# Side-chain changes in an antibody Fv modelled against a Bacteroidota DNA-binding protein

Target sequence: MNENITKDDLRQFRMTLLNDIIELLKDNATDKKQKIEALDWLRSRAIRRMMDISPATLQNLRVAGKIRYKKVLGSYYYKYADIQKLFQD

Starting Fv: VH: QVQLQQSGAEVKKPGESLKISCKGSGYTLTYYAFGWVRQMPGKGLEWMGIIYPNLDLTRYSPSFQGQVTISADKSISTAYMQWSSLKASDTAMYYCARQPWGRGPGRKKKDGDRDHIWGQGTMVTVSS VL: DIQMTQSPSTLSASVGDRVTITCRASQSIDDDLAWYQQKPGKAPKLLIYQASNLQSGVPSRFSGSESGTEFTLTISSLQPDDFATYYCQQDYTEPYTFGQGTKLEIK

Computed backbone of the complex, before any changes:
Amino acid sequence: MNENITKDDLRQFRMTLLNDIIELLKDNATDKKQKIEALDWLRSRAIRRMMDISPATLQNLRVAGKIRYKKVLGSYYYKYADIQKLFQD
Amino acid sequence: QVQLQQSGAEVKKPGESLKISCKGSGYTLTYYAFGWVRQMPGKGLEWMGIIYPNLDLTRYSPSFQGQVTISADKSISTAYMQWSSLKASDTAMYYCARQPWGRGPGRKKKDGDRDHIWGQGTMVTVSS
Amino acid sequence: DIQMTQSPSTLSASVGDRVTITCRASQSIDDDLAWYQQKPGKAPKLLIYQASNLQSGVPSRFSGSESGTEFTLTISSLQPDDFATYYCQQDYTEPYTFGQGTKLEIK
């Protein structure tokens, strides 16, 4: 019985690819802001760099259920909208 | 300048309650956390837990879960640690540290934004 | 729990010496390691975060590096103010454990 590519495999691939693209667009402010706002899910490294959140804090938020997350291919991805809400004034 | 002031040394008997404090002065960041570290006499450092006052989030090391209560009053930038019934094994120096935990989108990094600021420590002695 | 093993436990050195202190994690912790300095009767002071980043206000003679699960703190030319106890701490996963400490003494 061979493993076939599923729709979920393709969604995961798209998510990882979009996050890789975001990392490559580091210094283009116009495109970066629009791309970030369009993404549903961000990789841990992207969030940590963009918002200066420590690894421990991100884990604490995840374990406490304060933000929605997925684990994909050994990496954590977080719902961007939930992260944004942490910084409401 | 920003400073952390911990409450003074305490001498207690087993079974007594205690609440110690850790207060910042100078300025208050919206996005900060208070961590607590124990140092038993002549021993190393032990992480006890952390509180994020603006997130209403508290995490404990498993070794200290249920042994102490960590709390905070955001309005006065003060964190607390509390024992309901002290034991002789609670004799130690207790440090608090305040650190920024994140920077909002679009906000620029400023000097001092990553300052880890420590209190002077509170010595707690529990003996019969 | 992740164990952090420091070596040596005690190190004797002279002013001007180059010293290294090692911290080994019992599993991978990426670069999520900090180094602290503590003098007797004083609170710890953060020196290095994320394995190699120098904290603001810390002299450039301090540096950190990593290789796999082994982390190294280096002081390139020891000053009198550097005689203290040094701790590593991982902040990769709870509980955020410290190493047992390395006491750096004047020879």

The target was a DNA-binding protein from Bacteroidota, or possibly one domain of it. The starting Fv lay across the stretch from Arg48 to Val63, where a short loop runs between helices, and reached the hydrophobic pair Leu86 and Phe87. Binder residues are marked VH or VL and numbered sequentially along each chain; unmarked residues belong to the target. All structures and binding outcomes here were predicted by computation, and none was measured.

## Trial 1. VH Gly104

Grafting VH glycine 104 to proline onto the starting design improved its predicted grip on the target. The glycine, in CDR-H3, had only grazed Phe87, whereas the proline packed against it. The ring probably supplied nonpolar surface and may also have stiffened the loop. The change was kept.

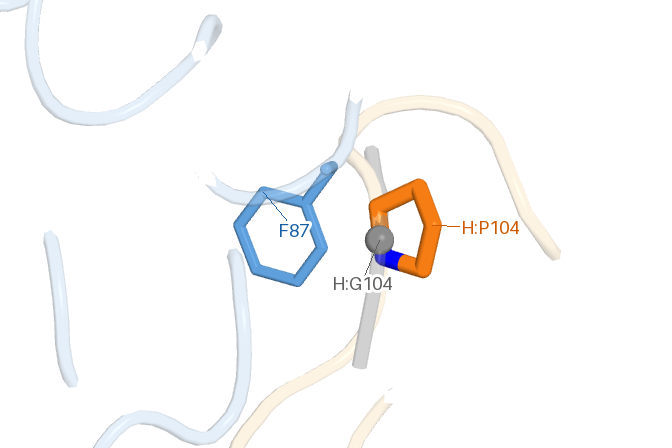
VH glycine 104 to proline beside Phe87, with the old side chain gray, the new one orange and target residues blue. Only one of the repeated predictions is pictured each time, with dashes for its possible hydrogen bonds; the text counts only contacts that most of the models share.

## Trial 2. VH Asn54

With VH asparagine 54 to glutamine, the Fv was predicted to bind about as tightly as the best design so far. This CDR-H2 asparagine had brushed Leu86, and the longer amide found no steady partner, so little seemed to be at stake. Asparagine stayed.

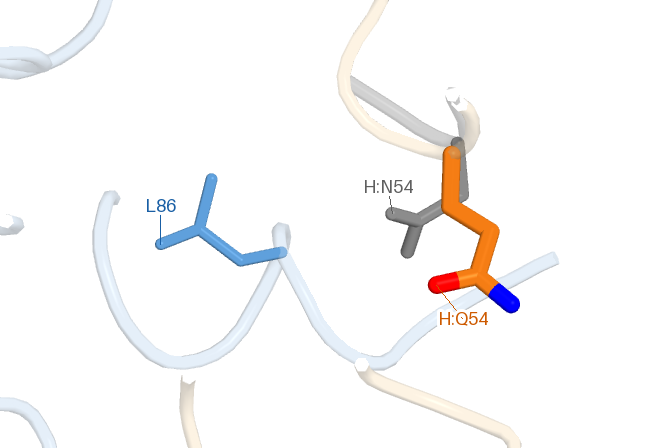
VH asparagine 54 to glutamine near Leu86.

## Trial 3. VH Tyr31, Arg103 and Arg114

Our model estimated that VH tyrosine 31 to tryptophan, arginine 103 to serine and arginine 114 to leucine together diminished binding. VH Tyr31 had packed on Phe87 and hydrogen-bonded to its backbone. VH Arg103 had bonded to the backbones of Met50 and Met51 and formed a salt bridge with Asp52, which VH Arg114 barely reached. Serine could not replace that bridge, but the variant could not be placed reliably and the cause remained uncertain. The set was dropped.

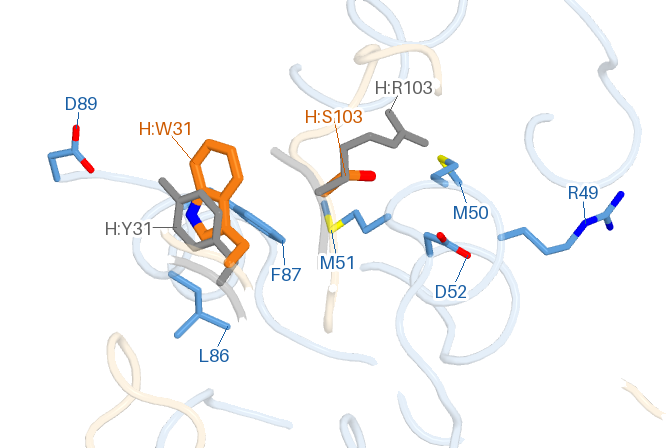
VH arginine 103 to serine and tyrosine 31 to tryptophan, with Met50, Met51, Asp52 and Phe87.

## Trial 4. VH Gly102 and Gly106, VL Tyr92

Our model suggested that VH glycine 102 to glutamate and glycine 106 to isoleucine, with VL tyrosine 92 to serine, severely hindered recognition. VH Gly102 had lain lightly against Met51, Asp52, Ile53 and Phe87, while VH Gly106 skimmed Lys33 and VL Tyr92 skimmed Gln59. No dependable pose emerged. A glutamate might have crowded this site and repelled Asp52, although it was not tested alone. None of the changes was kept.

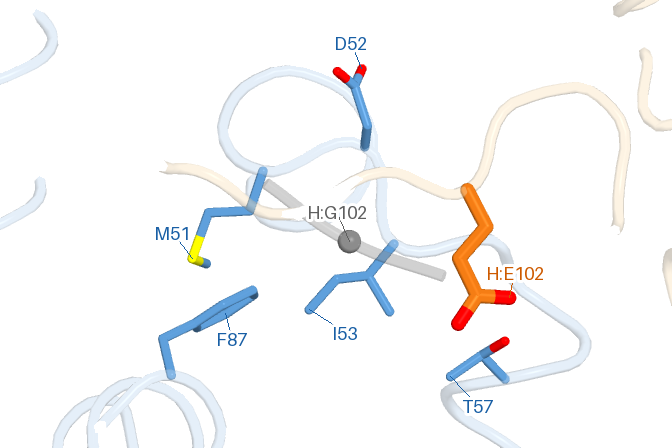
VH glycine 102 to glutamate, overlaid on the earlier pose, with Met51, Asp52, Ile53 and Phe87.

## Trial 5. VH Leu57, VL Asp30 and Asp32

Introducing VH leucine 57 to lysine, with VL aspartate 30 to phenylalanine and aspartate 32 to serine, greatly loosened the predicted grip. VH Leu57 had packed on Asn60. In CDR-L1, VL Asp30 had sat near Arg45 and Arg48, and VL Asp32 had paired with Arg48 and packed on Pro55. Removing both acids near these arginines may have been costly, but the new pose was too uncertain to say. The set was rejected.

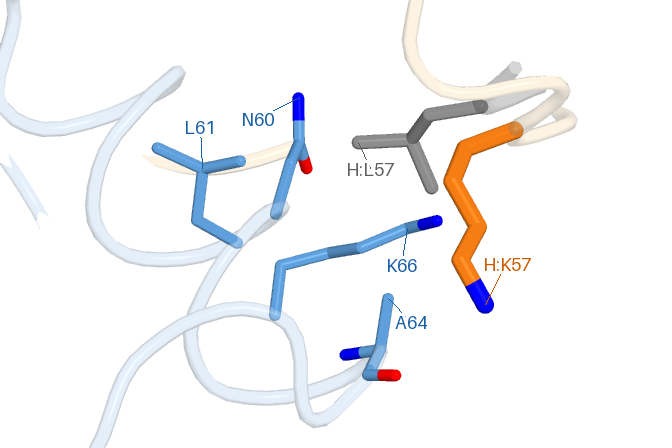
VH leucine 57 to lysine, overlaid on the earlier pose, with Asn60, Leu61, Ala64 and Lys66.

## Trial 6. VL Asp31

The change evaluated was VL aspartate 31 to asparagine, and predicted binding stayed about level with the best design so far. The neutral amide gave up a salt bridge to Arg48, and VL Tyr96 lost hydrogen bonds to Ala56 and Asn60, while VL Glu94 gained one to Asn60. The neighbouring VL Asp32 may have satisfied Arg48 well enough. Aspartate was retained.

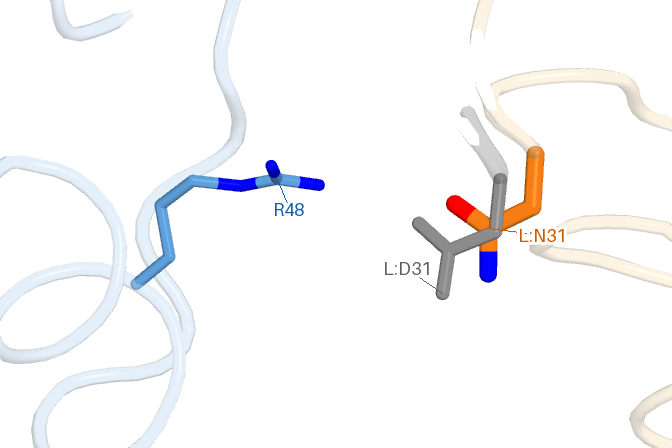
VL aspartate 31 to asparagine beside Arg48.

## Trial 7. VH Arg59 and Pro105

By our model's estimate, VH arginine 59 to phenylalanine with proline 105 to arginine weakened binding. The original arginine had packed on Asn60 and the proline on Met51. The pair put an aromatic ring beside a polar amide and a charge beside a methionine, both plausible mismatches, though no reliable pose was available to confirm either. Both were discarded.

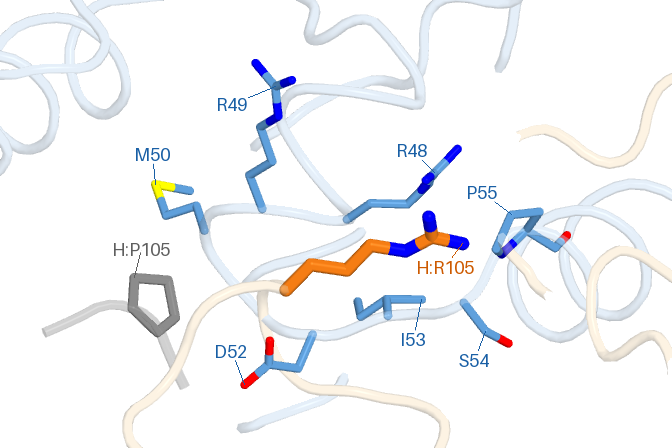
VH proline 105 to arginine, overlaid on the earlier pose, with Arg48, Met50, Asp52 and Pro55.

## Trial 8. VH Tyr31, VL Asp32 and Tyr92

Our model suggested that VH tyrosine 31 to phenylalanine, with VL aspartate 32 to leucine and tyrosine 92 to histidine, enhanced recognition. VH Phe31 still packed on Phe87, without the hydroxyl's hydrogen bond. VL Leu32 traded the Arg48 salt bridge for packing on that arginine and kept contact with Pro55, while VL His92 lightly touched Pro55 and Ala56.

Elsewhere, VH Arg59 and VL Glu94 gained hydrogen bonds to Asn60, while those from VL Thr93 to Gln59 and VL Tyr96 to Ala56 were lost, as was VH Trp101's packing on Thr57. Nonpolar contact may have suited these sites, but no single change could be credited. All three were carried forward.

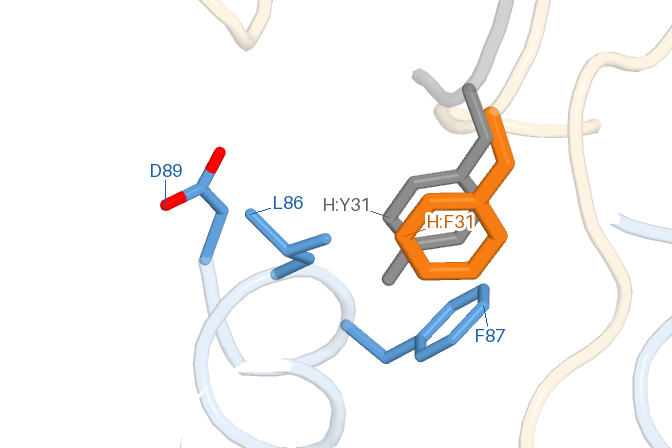
VH tyrosine 31 to phenylalanine, with Leu86, Phe87 and Asp89.

## Trial 9. VH Phe31

Grafting VH phenylalanine 31 to methionine onto the best design so far loosened its predicted grip. Methionine still packed on Phe87, but VL Asp31 and Leu32 both lost their hold on Arg48. A flexible chain may have seated the Fv less well than a flat ring, although the local contacts did not explain the distant losses. Phenylalanine stayed.

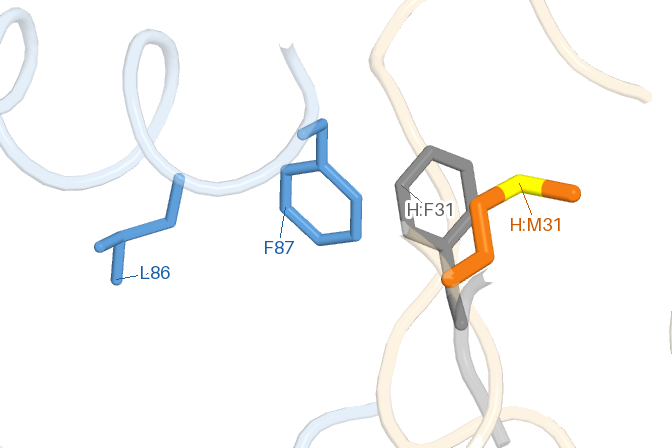
VH phenylalanine 31 to methionine beside Leu86 and Phe87.

## Trial 10. VL Asp91 and Tyr96

Combining VL aspartate 91 to glutamine with tyrosine 96 to histidine gave a tighter predicted binder than the best design so far. Both new CDR-L3 residues only grazed Ala56, on which the tyrosine had packed, and the glutamine also brushed Ser54. The gains lay elsewhere, with VL His92 packing on Pro55, VH Trp101 on Thr57 and VH Leu57 on Lys66. The pair perhaps let the Fv settle more closely, and both were kept.

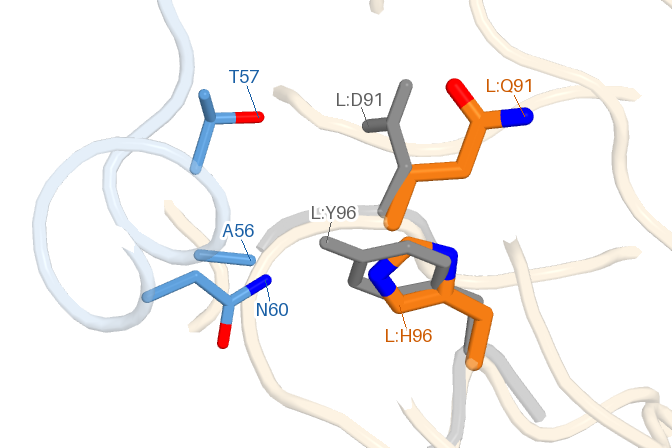
VL tyrosine 96 to histidine and aspartate 91 to glutamine, with Ala56, Thr57 and Asn60.

## Trial 11. VH Arg103, VL Asp31 and His96

Our model estimated that VH arginine 103 to methionine, with VL aspartate 31 to glutamate and histidine 96 to glutamine, reduced binding. VH Met103 kept the backbone bond to Met51 and the packing on Asp52, but lost the salt bridge and the bond to Met50. VL Glu31, like the aspartate, barely reached Arg48, and VL Gln96 made no steady contact. VL Leu32 also left Arg48, and VH Leu55 left Leu86. Losing the arginine's polar contacts was a plausible cause, though it was not isolated. The set was dropped.

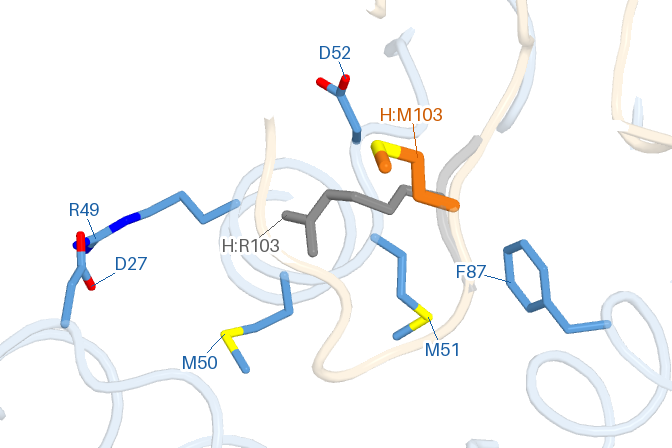
VH arginine 103 to methionine, with Met50, Met51 and Asp52.

## Trial 12. VL Asp31

Our model suggested that VL aspartate 31 to asparagine, on this later background, hindered recognition. The aspartate had only grazed Arg48, yet its replacement cost VL Leu32 its packing there and VL His92 its contacts with Pro55 and Ala56. The same change had been neutral in trial 6, when VL position 32 was still acidic, so the remaining charge may now have mattered more. Aspartate stayed.

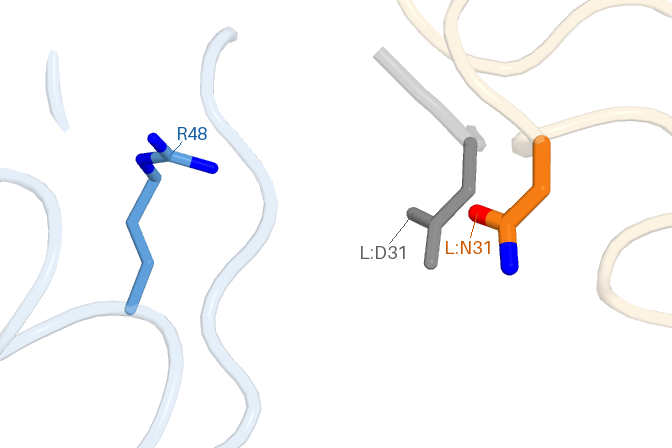
VL aspartate 31 to asparagine near Arg48.

## Trial 13. VH Lys109, VL Glu94 and His96

Adding VH lysine 109 to tyrosine, with VL glutamate 94 to aspartate and histidine 96 to leucine, improved the predicted grip. The lysine had formed salt bridges with Asp27 and Asp52, whereas the tyrosine both packed on and hydrogen-bonded to Asp52. VL Asp94 preserved the bond to Asn60, and VL Leu96 still just touched Ala56. Packing was lost from VH Leu57 to Lys66, VH Trp101 to Thr57 and VH Arg103 to Asp52, so the contacts did not clearly explain the gain. All three changes were carried forward.

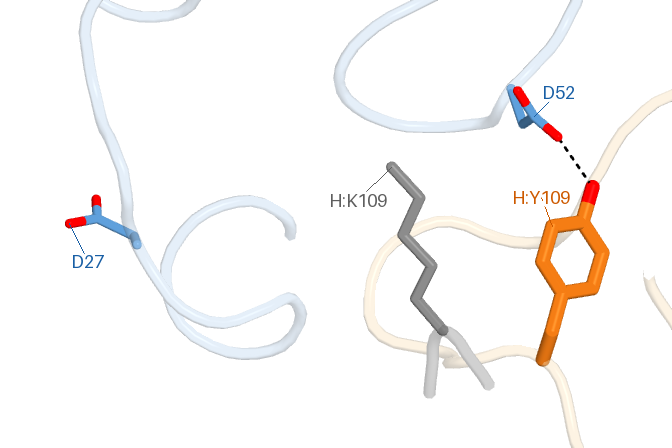
VH lysine 109 to tyrosine, with Asp27 and Asp52.

## Trial 14. VH Gly102 and Pro105

With VH glycine 102 to leucine and proline 105 to valine, the Fv was predicted to bind far more loosely than the best design so far. The proline had packed on Lys33 and Met51, and the glycine had rested near Met51, Ile53 and Phe87. No trustworthy pose resulted. Both replacements were nonpolar, which suggested a problem of bulk or loop shape. Neither was kept.

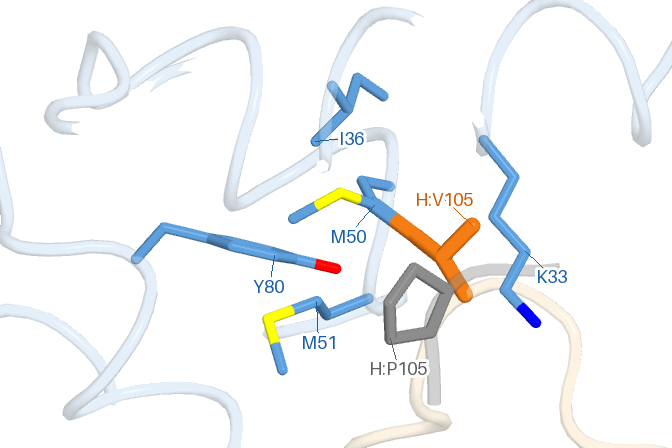
VH proline 105 to valine, with Lys33, Ile36, Met50 and Met51.

## Trial 15. VH Tyr52 and Gly102, VL Asp31

In our model's estimate, VH tyrosine 52 to isoleucine and glycine 102 to glutamine, with VL aspartate 31 to asparagine, sharply diminished binding. VH Tyr52 had packed on Thr57 and hydrogen-bonded to it and Asn60, bonds that an isoleucine side chain cannot make. VL Asp31 had paired with Arg48, and VH Gly102 had left little apparent room for a side chain. Without a reliable pose these effects could not be separated. The set was rejected.

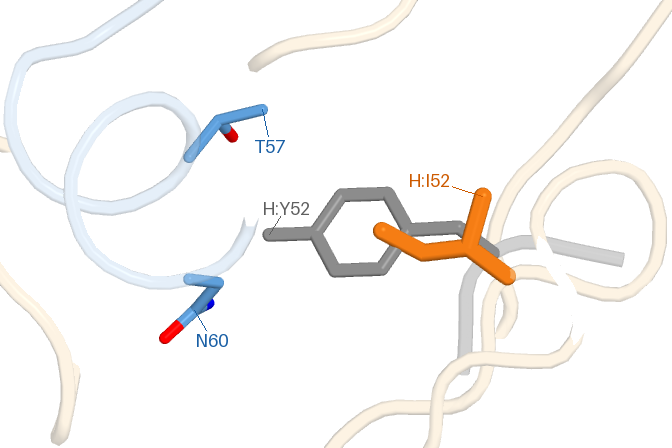
VH tyrosine 52 to isoleucine, overlaid on the earlier pose, with Thr57 and Asn60.

## Trial 16. VL His92

Our model suggested that VL histidine 92 to tryptophan had little effect on recognition. Either ring packed on Pro55, and the backbone bond to Ala56 persisted, so the position seemed to tolerate a larger aromatic. A new salt bridge from VL Asp30 to Arg48 and a hydrogen bond from VL Thr93 to Gln59 brought no clear predicted benefit. Histidine stayed.

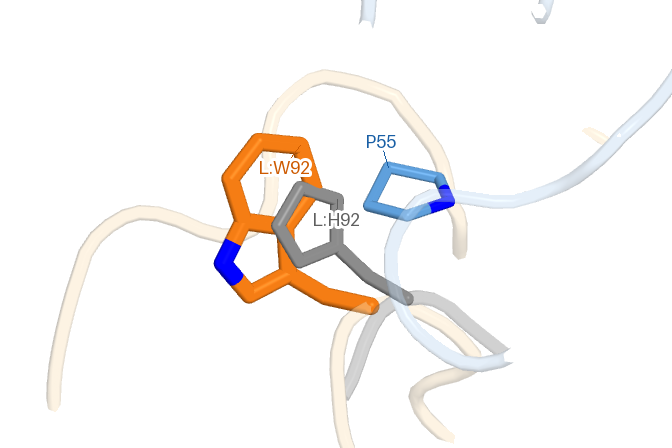
VL histidine 92 to tryptophan beside Pro55.

## Trial 17. VH Asn54

Grafting VH asparagine 54 to threonine onto the best design so far left its predicted grip essentially unchanged. Like glutamine earlier, threonine lost the faint contact with Leu86, consistent with a peripheral position. The change was not adopted.

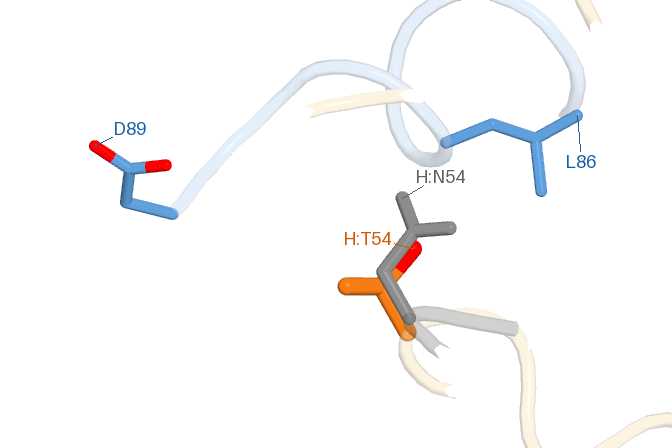
VH asparagine 54 to threonine, with Leu86 and Asp89.

## Trial 18. VH Tyr52, Arg59 and Arg114

Together, VH tyrosine 52 to serine, arginine 59 to asparagine and arginine 114 to histidine gave a much looser predicted binder than the best design so far. VH Ser52 lost the tyrosine's contacts with Thr57 and Asn60. VH Asn59 packed on Asn60 but no longer hydrogen-bonded to it, and VH His114 lost the salt bridge to Asp52. The shorter side chains apparently could not make these polar contacts, and new packing of VH Leu55 on Leu61 did not compensate. All three were discarded.

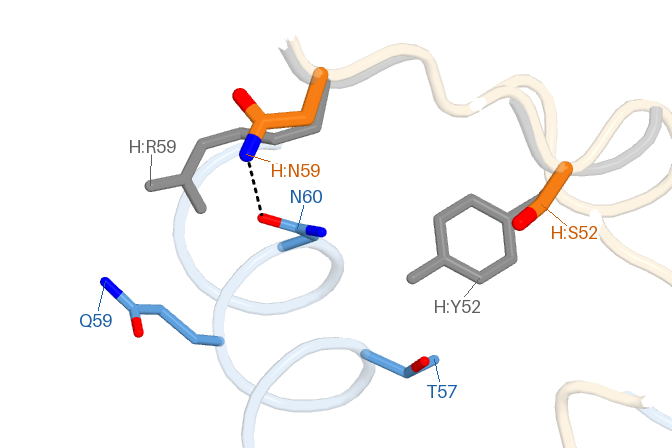
VH arginine 59 to asparagine and tyrosine 52 to serine, with Thr57, Gln59 and Asn60.

## The resulting design and what the predictions favor

The best design overall came from trial 13. It carried VH Phe31, Pro104 and Tyr109 with VL Leu32, Gln91, His92, Asp94 and Leu96, and was predicted to bind far better than the starting Fv, with a confidently modelled interface.

Final Fv: VH: QVQLQQSGAEVKKPGESLKISCKGSGYTLTFYAFGWVRQMPGKGLEWMGIIYPNLDLTRYSPSFQGQVTISADKSISTAYMQWSSLKASDTAMYYCARQPWGRPPGRKYKDGDRDHIWGQGTMVTVSS VL: DIQMTQSPSTLSASVGDRVTITCRASQSIDDLLAWYQQKPGKAPKLLIYQASNLQSGVPSRFSGSESGTEFTLTISSLQPDDFATYYCQQQHTDPLTFGQGTKLEIK

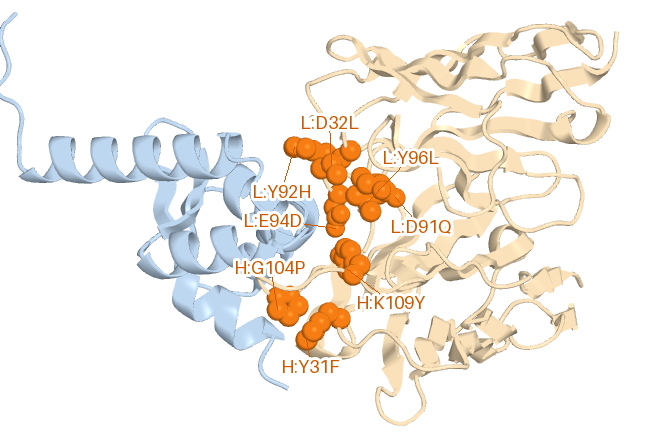
The final complex, with the target pale blue, the binder pale orange and side chains that differ from the start as orange spheres.

The predictions favored rings against the target's hydrophobic residues: VH Phe31, Trp101 and Pro104 around Phe87, VH Pro105 on Met51, and histidine or tryptophan at VL 92 on Pro55. Polar contacts flanked this packing. VH Tyr52 bonded to Thr57 and Asn60, with VH Arg59 and VL Asp94 also engaging Asn60. VH Arg103 held the backbone of Met50 and Met51, while VH Tyr109 and Arg114 met Asp52. Arg48 was served by an acid at VL 31 beside a leucine at VL 32.

The predictions disfavored methionine at VH 31 and, once VL 32 was leucine, a neutral amide at VL 31. Every variant that replaced VH Tyr52, Arg59, Gly102, Arg103, Pro105 or Arg114 also fared worse, most consistently by a large margin for VH Tyr52 and Gly102. Those residues were only ever changed in combination, so preserving them was the favored course, though none was shown to be essential on its own.